Sequence changes in a minibinder against a plant xylanase domain

The target was the CBM-cenC domain of endo-1,4-beta-xylanase 3 from Arabidopsis thaliana.

Target sequence: KIILNPNFEDGLNNWTGRACKIVLHESMDSGKIVPLSGKVFAAATQRKDTWNGIQQEISGRFRRKRVYEVTAVVRIFGNNVTSATVQATLWVLNANKREQYIVIANVQATDKNWVELKGKFVIHGSPSRVILYLEGPP

Starting binder sequence: MLAALRAIGYDPDDPDDREVILEFYEEVREELRRARRSRRASSAELAGLAEQLAVARELADEVLSN

Computed backbone of the complex, before any changes:
Amino acid sequence: KIILNPNFEDGLNNWTGRACKIVLHESMDSGKIVPLSGKVFAAATQRKDTWNGIQQEISGRFRRKRVYEVTAVVRIFGNNVTSATVQATLWVLNANKREQYIVIANVQATDKNWVELKGKFVIHGSPSRVILYLEGPP
Amino acid sequence: MLAALRAIGYDPDDPDDREVILEFYEEVREELRRARRSRRASSAELAGLAEQLAVARELADEVLSN
């Protein structure tokens, strides 16, 4: 498996913020926001740009001759945003130190319900680092 | 906000995974075609899709050759 701690049962282990802070919640908005399944969800706070979001480094855990299908359950929150694109992106650092960005998928998410983001990717070559991260509204 | 994120791997050598791998190849082909026709796609985005397509094609060829 290439994604560790996929539902936050181990707290924030294996997850960090990409230029932002990540906080776990059992509920938000006075109980109006609860996880679709499970006990907790992660919220990205202190975001200043679209590419700030929750991330996990997956370097070394994937196989080259495999197609991976990512499924993520996402939602947005904020008084000024009711609908926005959420995207899952890979940042890839190749052995020659060149950077590459691979879009896995995007979805129109809302502040009213959880939605599913689903997409596939493959890895070319033997990159030195690979990070999966979420992007959101400005 | 993220409640869960997981990934499933598909193997070109597994007959149960053949359809998914062939579908992926067609999906990447279409995405690259659209991106090349878009005036908004960056050279980095196009390069990334091209690499994805090269690997996807290799896997699809492996599936079709048995």

All structures and outcomes described here are computational predictions, and none has been tested by experiment.

Step 1. The binder mutation Met1Ala was predicted to weaken binding and was discarded. At the start of the binder's strand, methionine had nestled among target residues Met28, Ile33, Phe41, Ala43, Arg75, Phe77 and Trp114. Alanine kept the backbone hydrogen bond to Arg75 but otherwise reached only Phe41 and Trp114. Poorer filling of this largely hydrophobic pocket probably mattered, at least in this sequence.

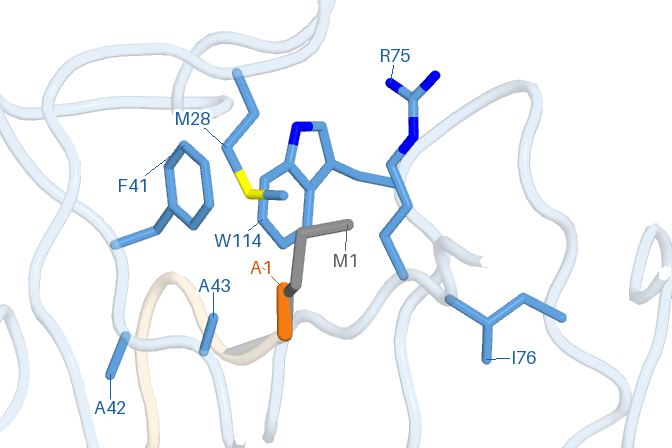
Met1Ala near target Met28, Phe41, Arg75 and Trp114, with the old side chain gray, the new one orange and target residues blue. These views use one predicted model apiece and draw its polar contacts as dashes; the description keeps to bonds found in a majority of the models.

Step 2. The strand mutations Ala3Asn, Leu5Met and Ile8Thr were slightly favored by the calculation and entered the parent sequence, the best design so far. Asn3 added hydrogen bonds to the target's loop backbone at Leu36, Ser37 and Val40, which a methyl group cannot make. Met5 kept leucine's hydrophobic neighbors and also reached target Leu134, while Thr8 preserved backbone pairing with target Glu69. Their contributions could not be separated.

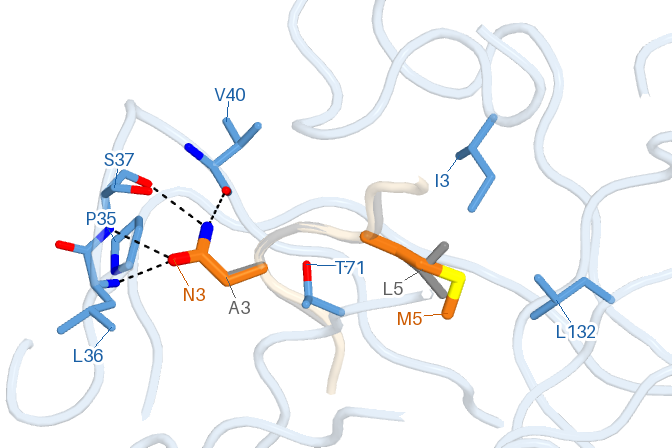
Leu5Met and Ala3Asn with target Ile3, Leu36, Ser37, Val40 and Leu132.

Step 3. Arg6Trp with Thr8Arg left computed binding about the same, and neither was kept. Tryptophan traded contact with target Pro6 for packing against Thr71 and Val73. Both strand positions retained their backbone hydrogen bonds, which may have mattered more than their side chains.

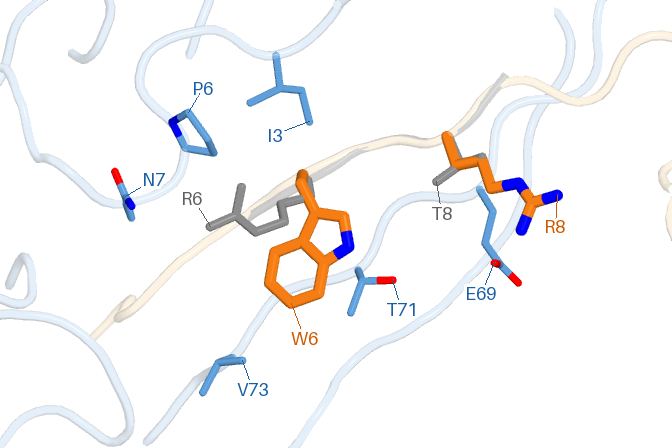
Arg6Trp and Thr8Arg with target Pro6, Glu69, Thr71 and Val73.

Step 4. With Glu51Ser and Ala54Glu in the binder's second helix, computed binding went up slightly, and both were adopted. Glu51 had hydrogen-bonded to target Gln100 and rested against His124. Serine only grazed them, and the new Glu54 scarcely reached His124. Binder Gln52 gained packing against target Val122, but the contacts offered no clear explanation.

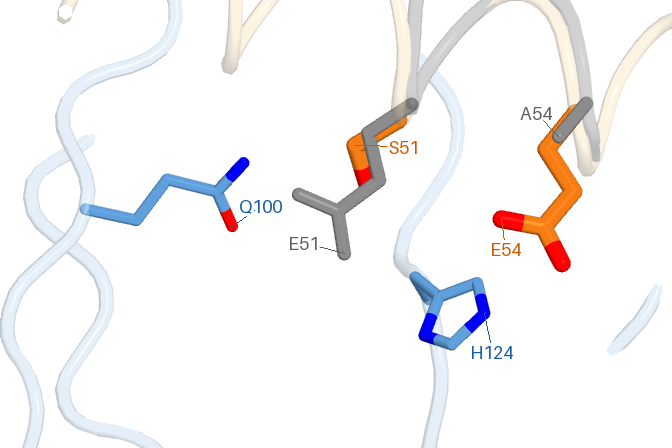
Glu51Ser and Ala54Glu beside target Gln100 and His124.

Step 5. Leu2Met in the strand, paired with Val55Ala in the second helix, was computed to be unfavorable, so the parent sequence stood. Methionine met the same target residues as leucine (Phe8, Trp15, Ile54 and Leu134), and alanine still touched target Val122 and His124. With the partners unchanged, any difference in fit was subtle.

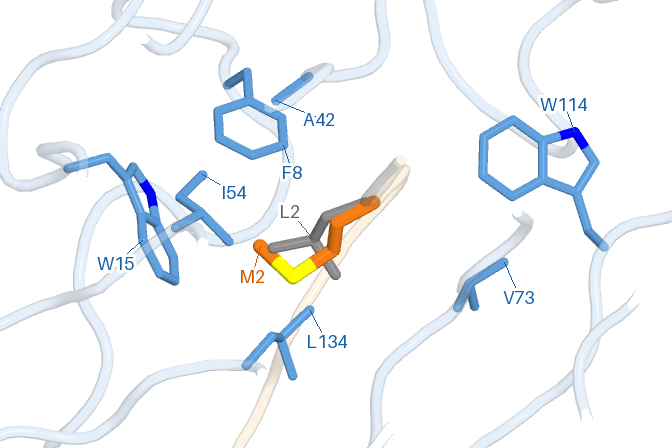
Leu2Met among target Phe8, Trp15, Ile54 and Leu134.

Step 6. Pro12Val, in the loop after the binder's strand, was predicted to strengthen binding and was carried forward. Proline had hardly contacted target Lys65, whereas valine lay against it and formed a backbone hydrogen bond with it. Proline lacks a backbone NH, so its replacement plausibly let the strand pairing extend. Binder Glu62 also gained a salt bridge to that lysine, and binder Glu54 a hydrogen bond to target His124.

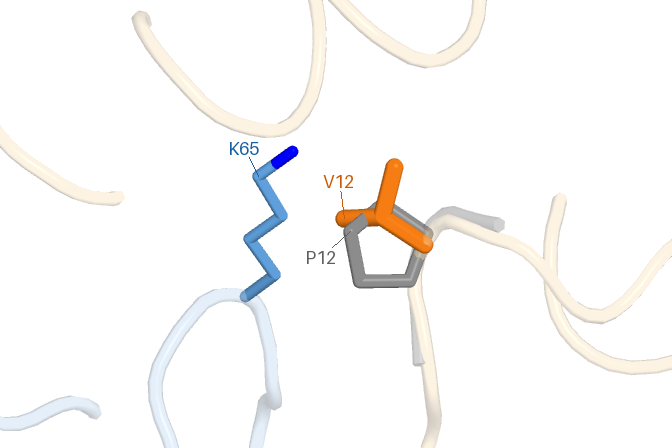
Pro12Val beside target Lys65.

Step 7. The calculation strongly disfavored Asn3Met with Tyr10Asp, and both were dropped. The binder's strand slipped out of its former register: Met3 occupied the pocket previously filled by Met1, and Asp10 paired with target Glu69 instead of Val67. Asparagine's hydrogen bonds to the target loop and tyrosine's packing both disappeared, so either mutation could have promoted the shift.

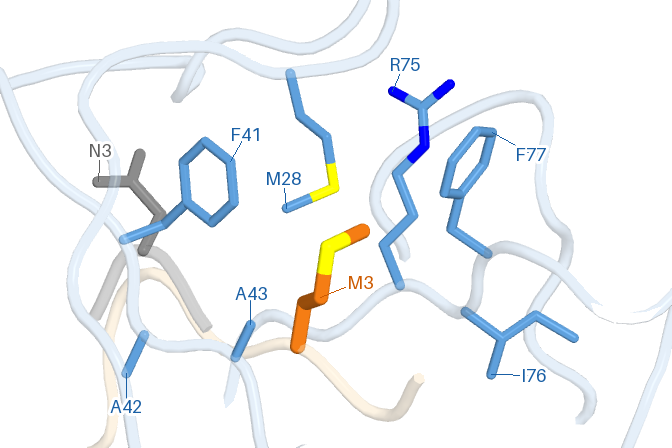
Asn3Met with target Met28, Phe41, Arg75 and Phe77, the old binder overlaid on the new pose.

Step 8. Gly9Glu was expected to help slightly and joined the parent sequence. Glycine had made only glancing contact from the strand, but glutamate formed salt bridges with target Arg63 and Arg66 and lay against Arg66 and Tyr68. Its negative charge probably complemented this basic patch.

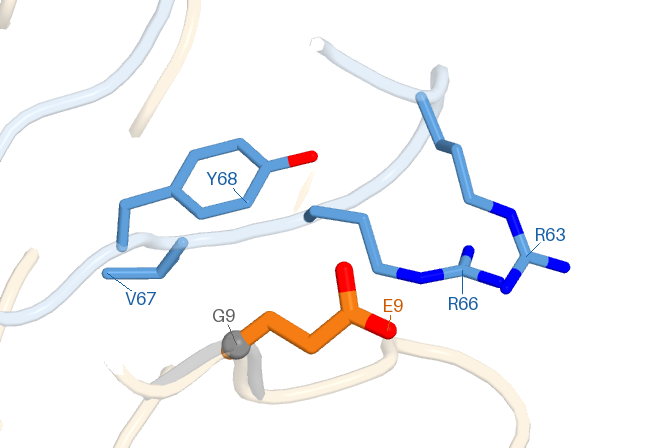
Gly9Glu with target Arg63, Arg66 and Tyr68.

Step 9. Computed binding went down sharply with Met1Asp, Met5Ile and Tyr10Asn, which were rejected. The binder could no longer be placed reliably, leaving its new contacts unknown. Possible causes along the strand included a charge facing Met1's hydrophobic pocket, a differently shaped side chain at position 5 and the loss of the aromatic ring beside target Val67.

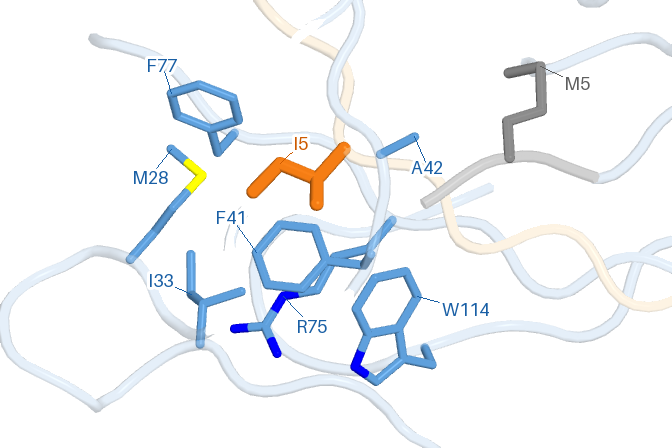
Met5Ile, with the old binder overlaid on the new pose and target Met28, Phe41, Phe77 and Trp114 drawn.

Step 10. Arg6Ser was computed to be roughly neutral and was not retained. Serine gave up contact with target Pro6 but kept the backbone bond to Thr71, suggesting that the long, charged side chain was dispensable. Binder Glu9 also lost its salt bridge to target Arg63 without evident cost.

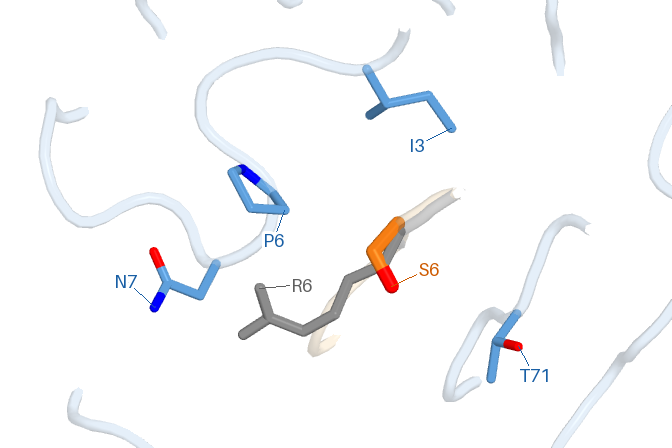
Arg6Ser near target Pro6 and Thr71.

Step 11. Together, Leu2Phe, Gln52Val and Val55Leu were predicted to weaken binding greatly, and none was kept. Phe2 lost leucine's contacts with target Phe8 and Trp15 and leaned toward Ala42, Ala44 and Val74, as though the ring fitted the original pocket poorly. In the second helix, Val52 lost glutamine's hydrogen bond to the target's Val122 backbone and most of its packing, while Leu55 kept valine's partners. No single mutation could be blamed.

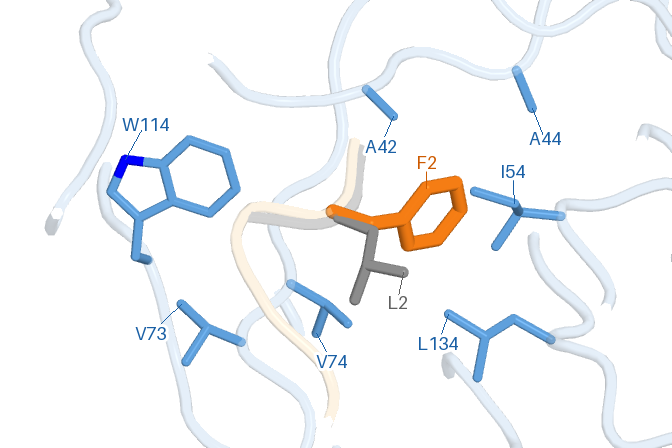
Leu2Phe among target Ala42, Ala44, Ile54, Val74 and Leu134.

Step 12. Val55Ala alone made little difference to computed binding, leaving the parent sequence unchanged. The smaller side chain still reached target Val122 and His124. This pointed to Leu2Met as the likelier liability in step 5, although the parent sequence had changed since then.

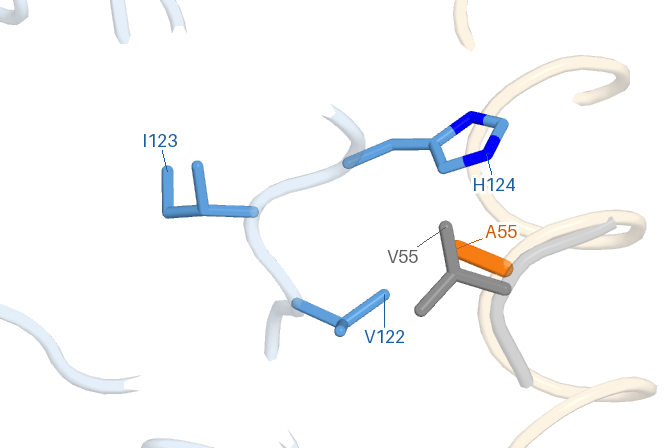
Val55Ala beside target Val122, Ile123 and His124.

Step 13. Asp11Phe, at the end of the binder's strand, was neither favored nor disfavored by the calculation and was set aside. The salt bridge to target Arg66 vanished, but the ring lay against both Lys65 and Arg66. Packing along their long side chains may have offset the lost charge pairing.

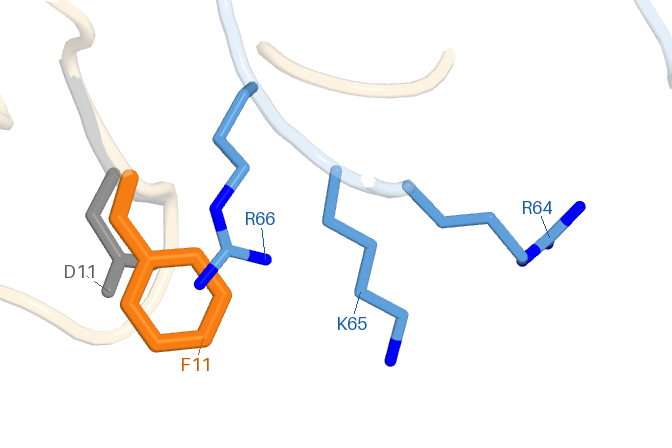
Asp11Phe with target Arg64, Lys65 and Arg66.

Step 14. The strand pair Leu2Val and Thr8Tyr was expected to hurt binding and was not adopted. Valine still touched target Phe8 but no longer reached Trp15, Ile54 or Leu134. Tyrosine kept its backbone bond and added contact with target Thr71. An underfilled pocket at binder position 2 seemed the likelier cause, though neither mutation was tested alone.

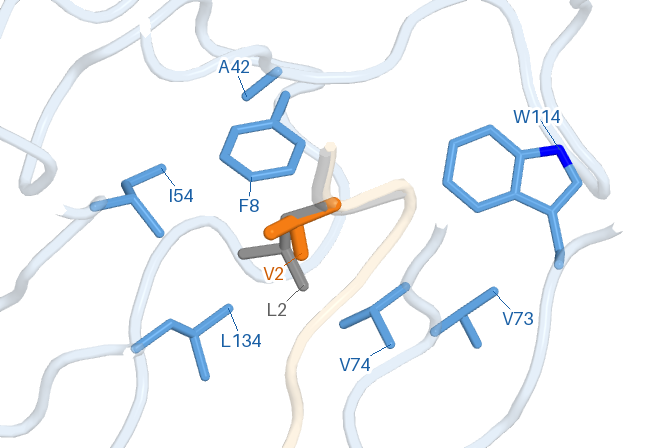
Leu2Val among target Phe8, Ile54 and Leu134.

Step 15. Asn3Val was computed to be unfavorable, so asparagine stayed. Valine preserved packing with target Pro35, Val73 and Trp114 and added Phe41, but could not hydrogen-bond to the backbone of Leu36, Ser37 and Val40. Those polar interactions appeared to be worth more than the extra hydrophobic contact.

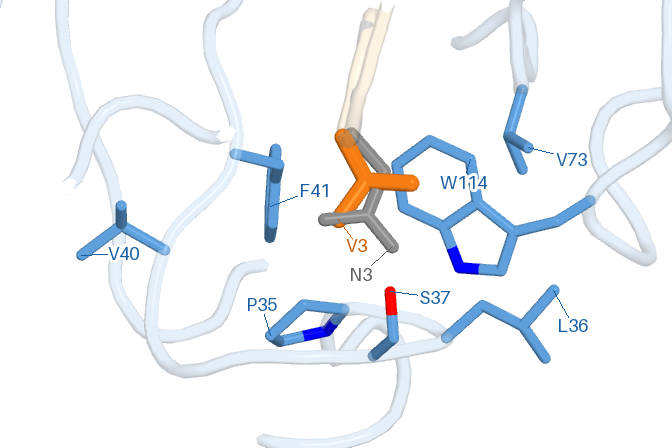
Asn3Val with target Pro35, Leu36, Ser37, Val40 and Phe41.

Step 16. Computed binding held about steady with Arg6His, which was not carried forward. Like arginine, histidine touched target Pro6 and paired through its backbone with Thr71, again suggesting a tolerant strand position.

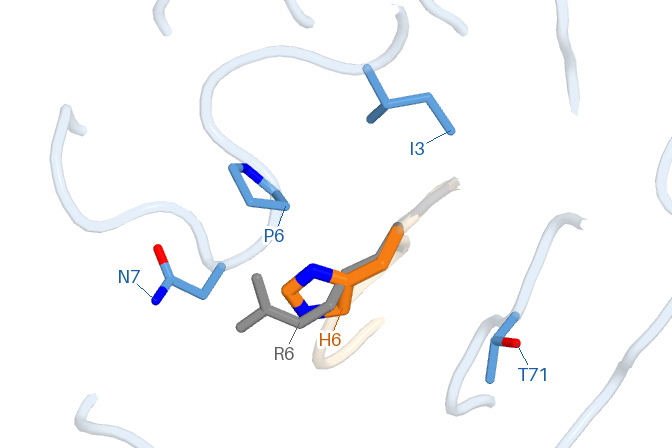
Arg6His near target Pro6, Asn7 and Thr71.

Step 17. Ala4Gly, Glu19Pro and Ala44Arg were predicted to strengthen binding slightly and entered the parent sequence. In the strand, Gly4 lost contact with target Asn7 but kept its backbone bond to Val73. Position 19, in the first helix, had no lasting target contact before or after. From the second helix, the long Arg44 side chain newly reached target Tyr101, a possible but unproven source of the gain.

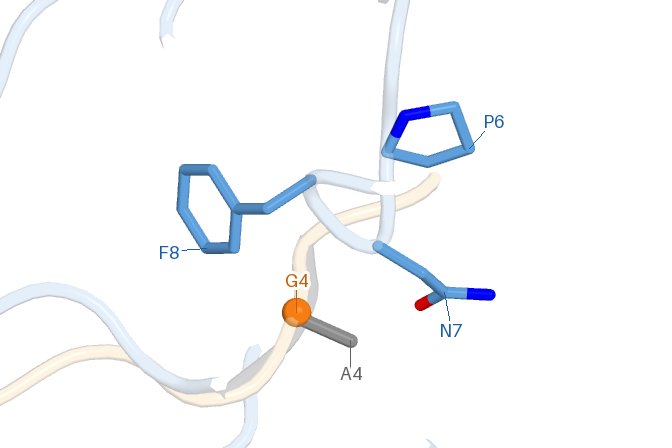
Ala4Gly beside target Pro6, Asn7 and Phe8.

Step 18. Met1Ala, Arg6Ser and Val63Ile together were computed to be about neutral, and the parent sequence was retained. Ala1 again lost most of methionine's packing, Ser6 kept only its backbone bond to target Thr71, and position 63 in the second helix remained out of steady contact. The contacts did not explain why Met1Ala was tolerated here but not in step 1.

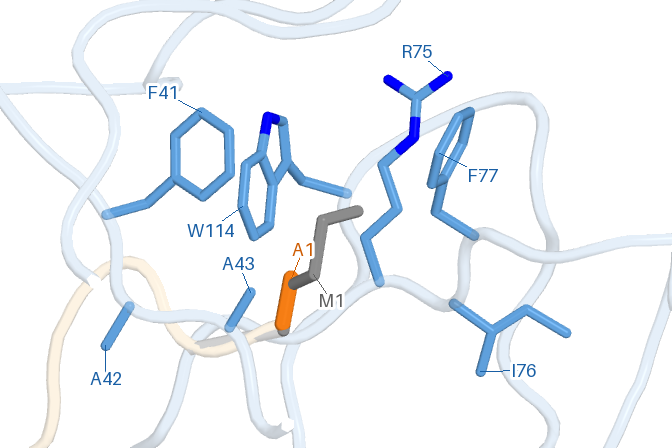
Met1Ala with target Phe41, Arg75, Phe77 and Trp114.

The best design arose in step 17 and was strongly favored by the calculation over the start. It carried Ala3Asn, Ala4Gly, Leu5Met, Ile8Thr, Gly9Glu, Pro12Val, Glu19Pro, Ala44Arg, Glu51Ser and Ala54Glu.

Final binder sequence: MLNGMRATEYDVDDPDDRPVILEFYEEVREELRRARRSRRASSRELAGLASQLEVARELADEVLSN

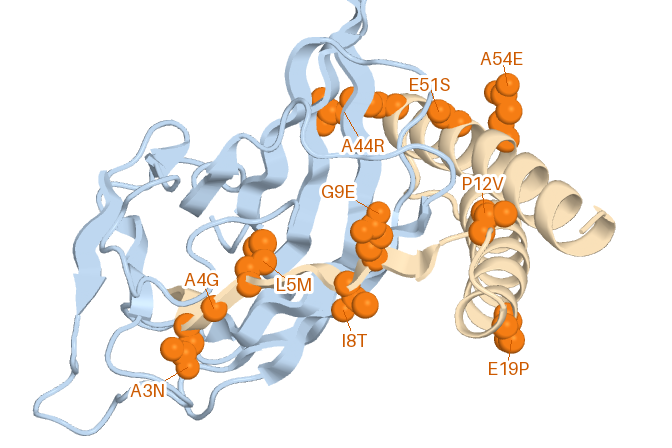
The final complex, with the target pale blue, the binder pale orange and side chains that differ from the start as orange spheres.

For this target, the predictions favor a binder strand that pairs with the target backbone and anchors itself in hydrophobic pockets. They prefer leucine at binder position 2, asparagine at 3 to hydrogen-bond to the target loop, glutamate at 9 facing target Arg63 and Arg66, and a residue capable of backbone pairing, such as valine, at 12. Methionine suits positions 1 and 5, although its advantage at 1 depends on context and its effect at 5 was never isolated. Binder positions 6, 11 and 55 appear tolerant.

The predictions argue against hydrophobic replacements at position 3 and proline at 12. On evidence from combined mutations, they also discourage placing a negative charge at position 1, changing the size or shape of binder Leu2, and giving up the packing and hydrogen bonds of binder Tyr10 and Gln52.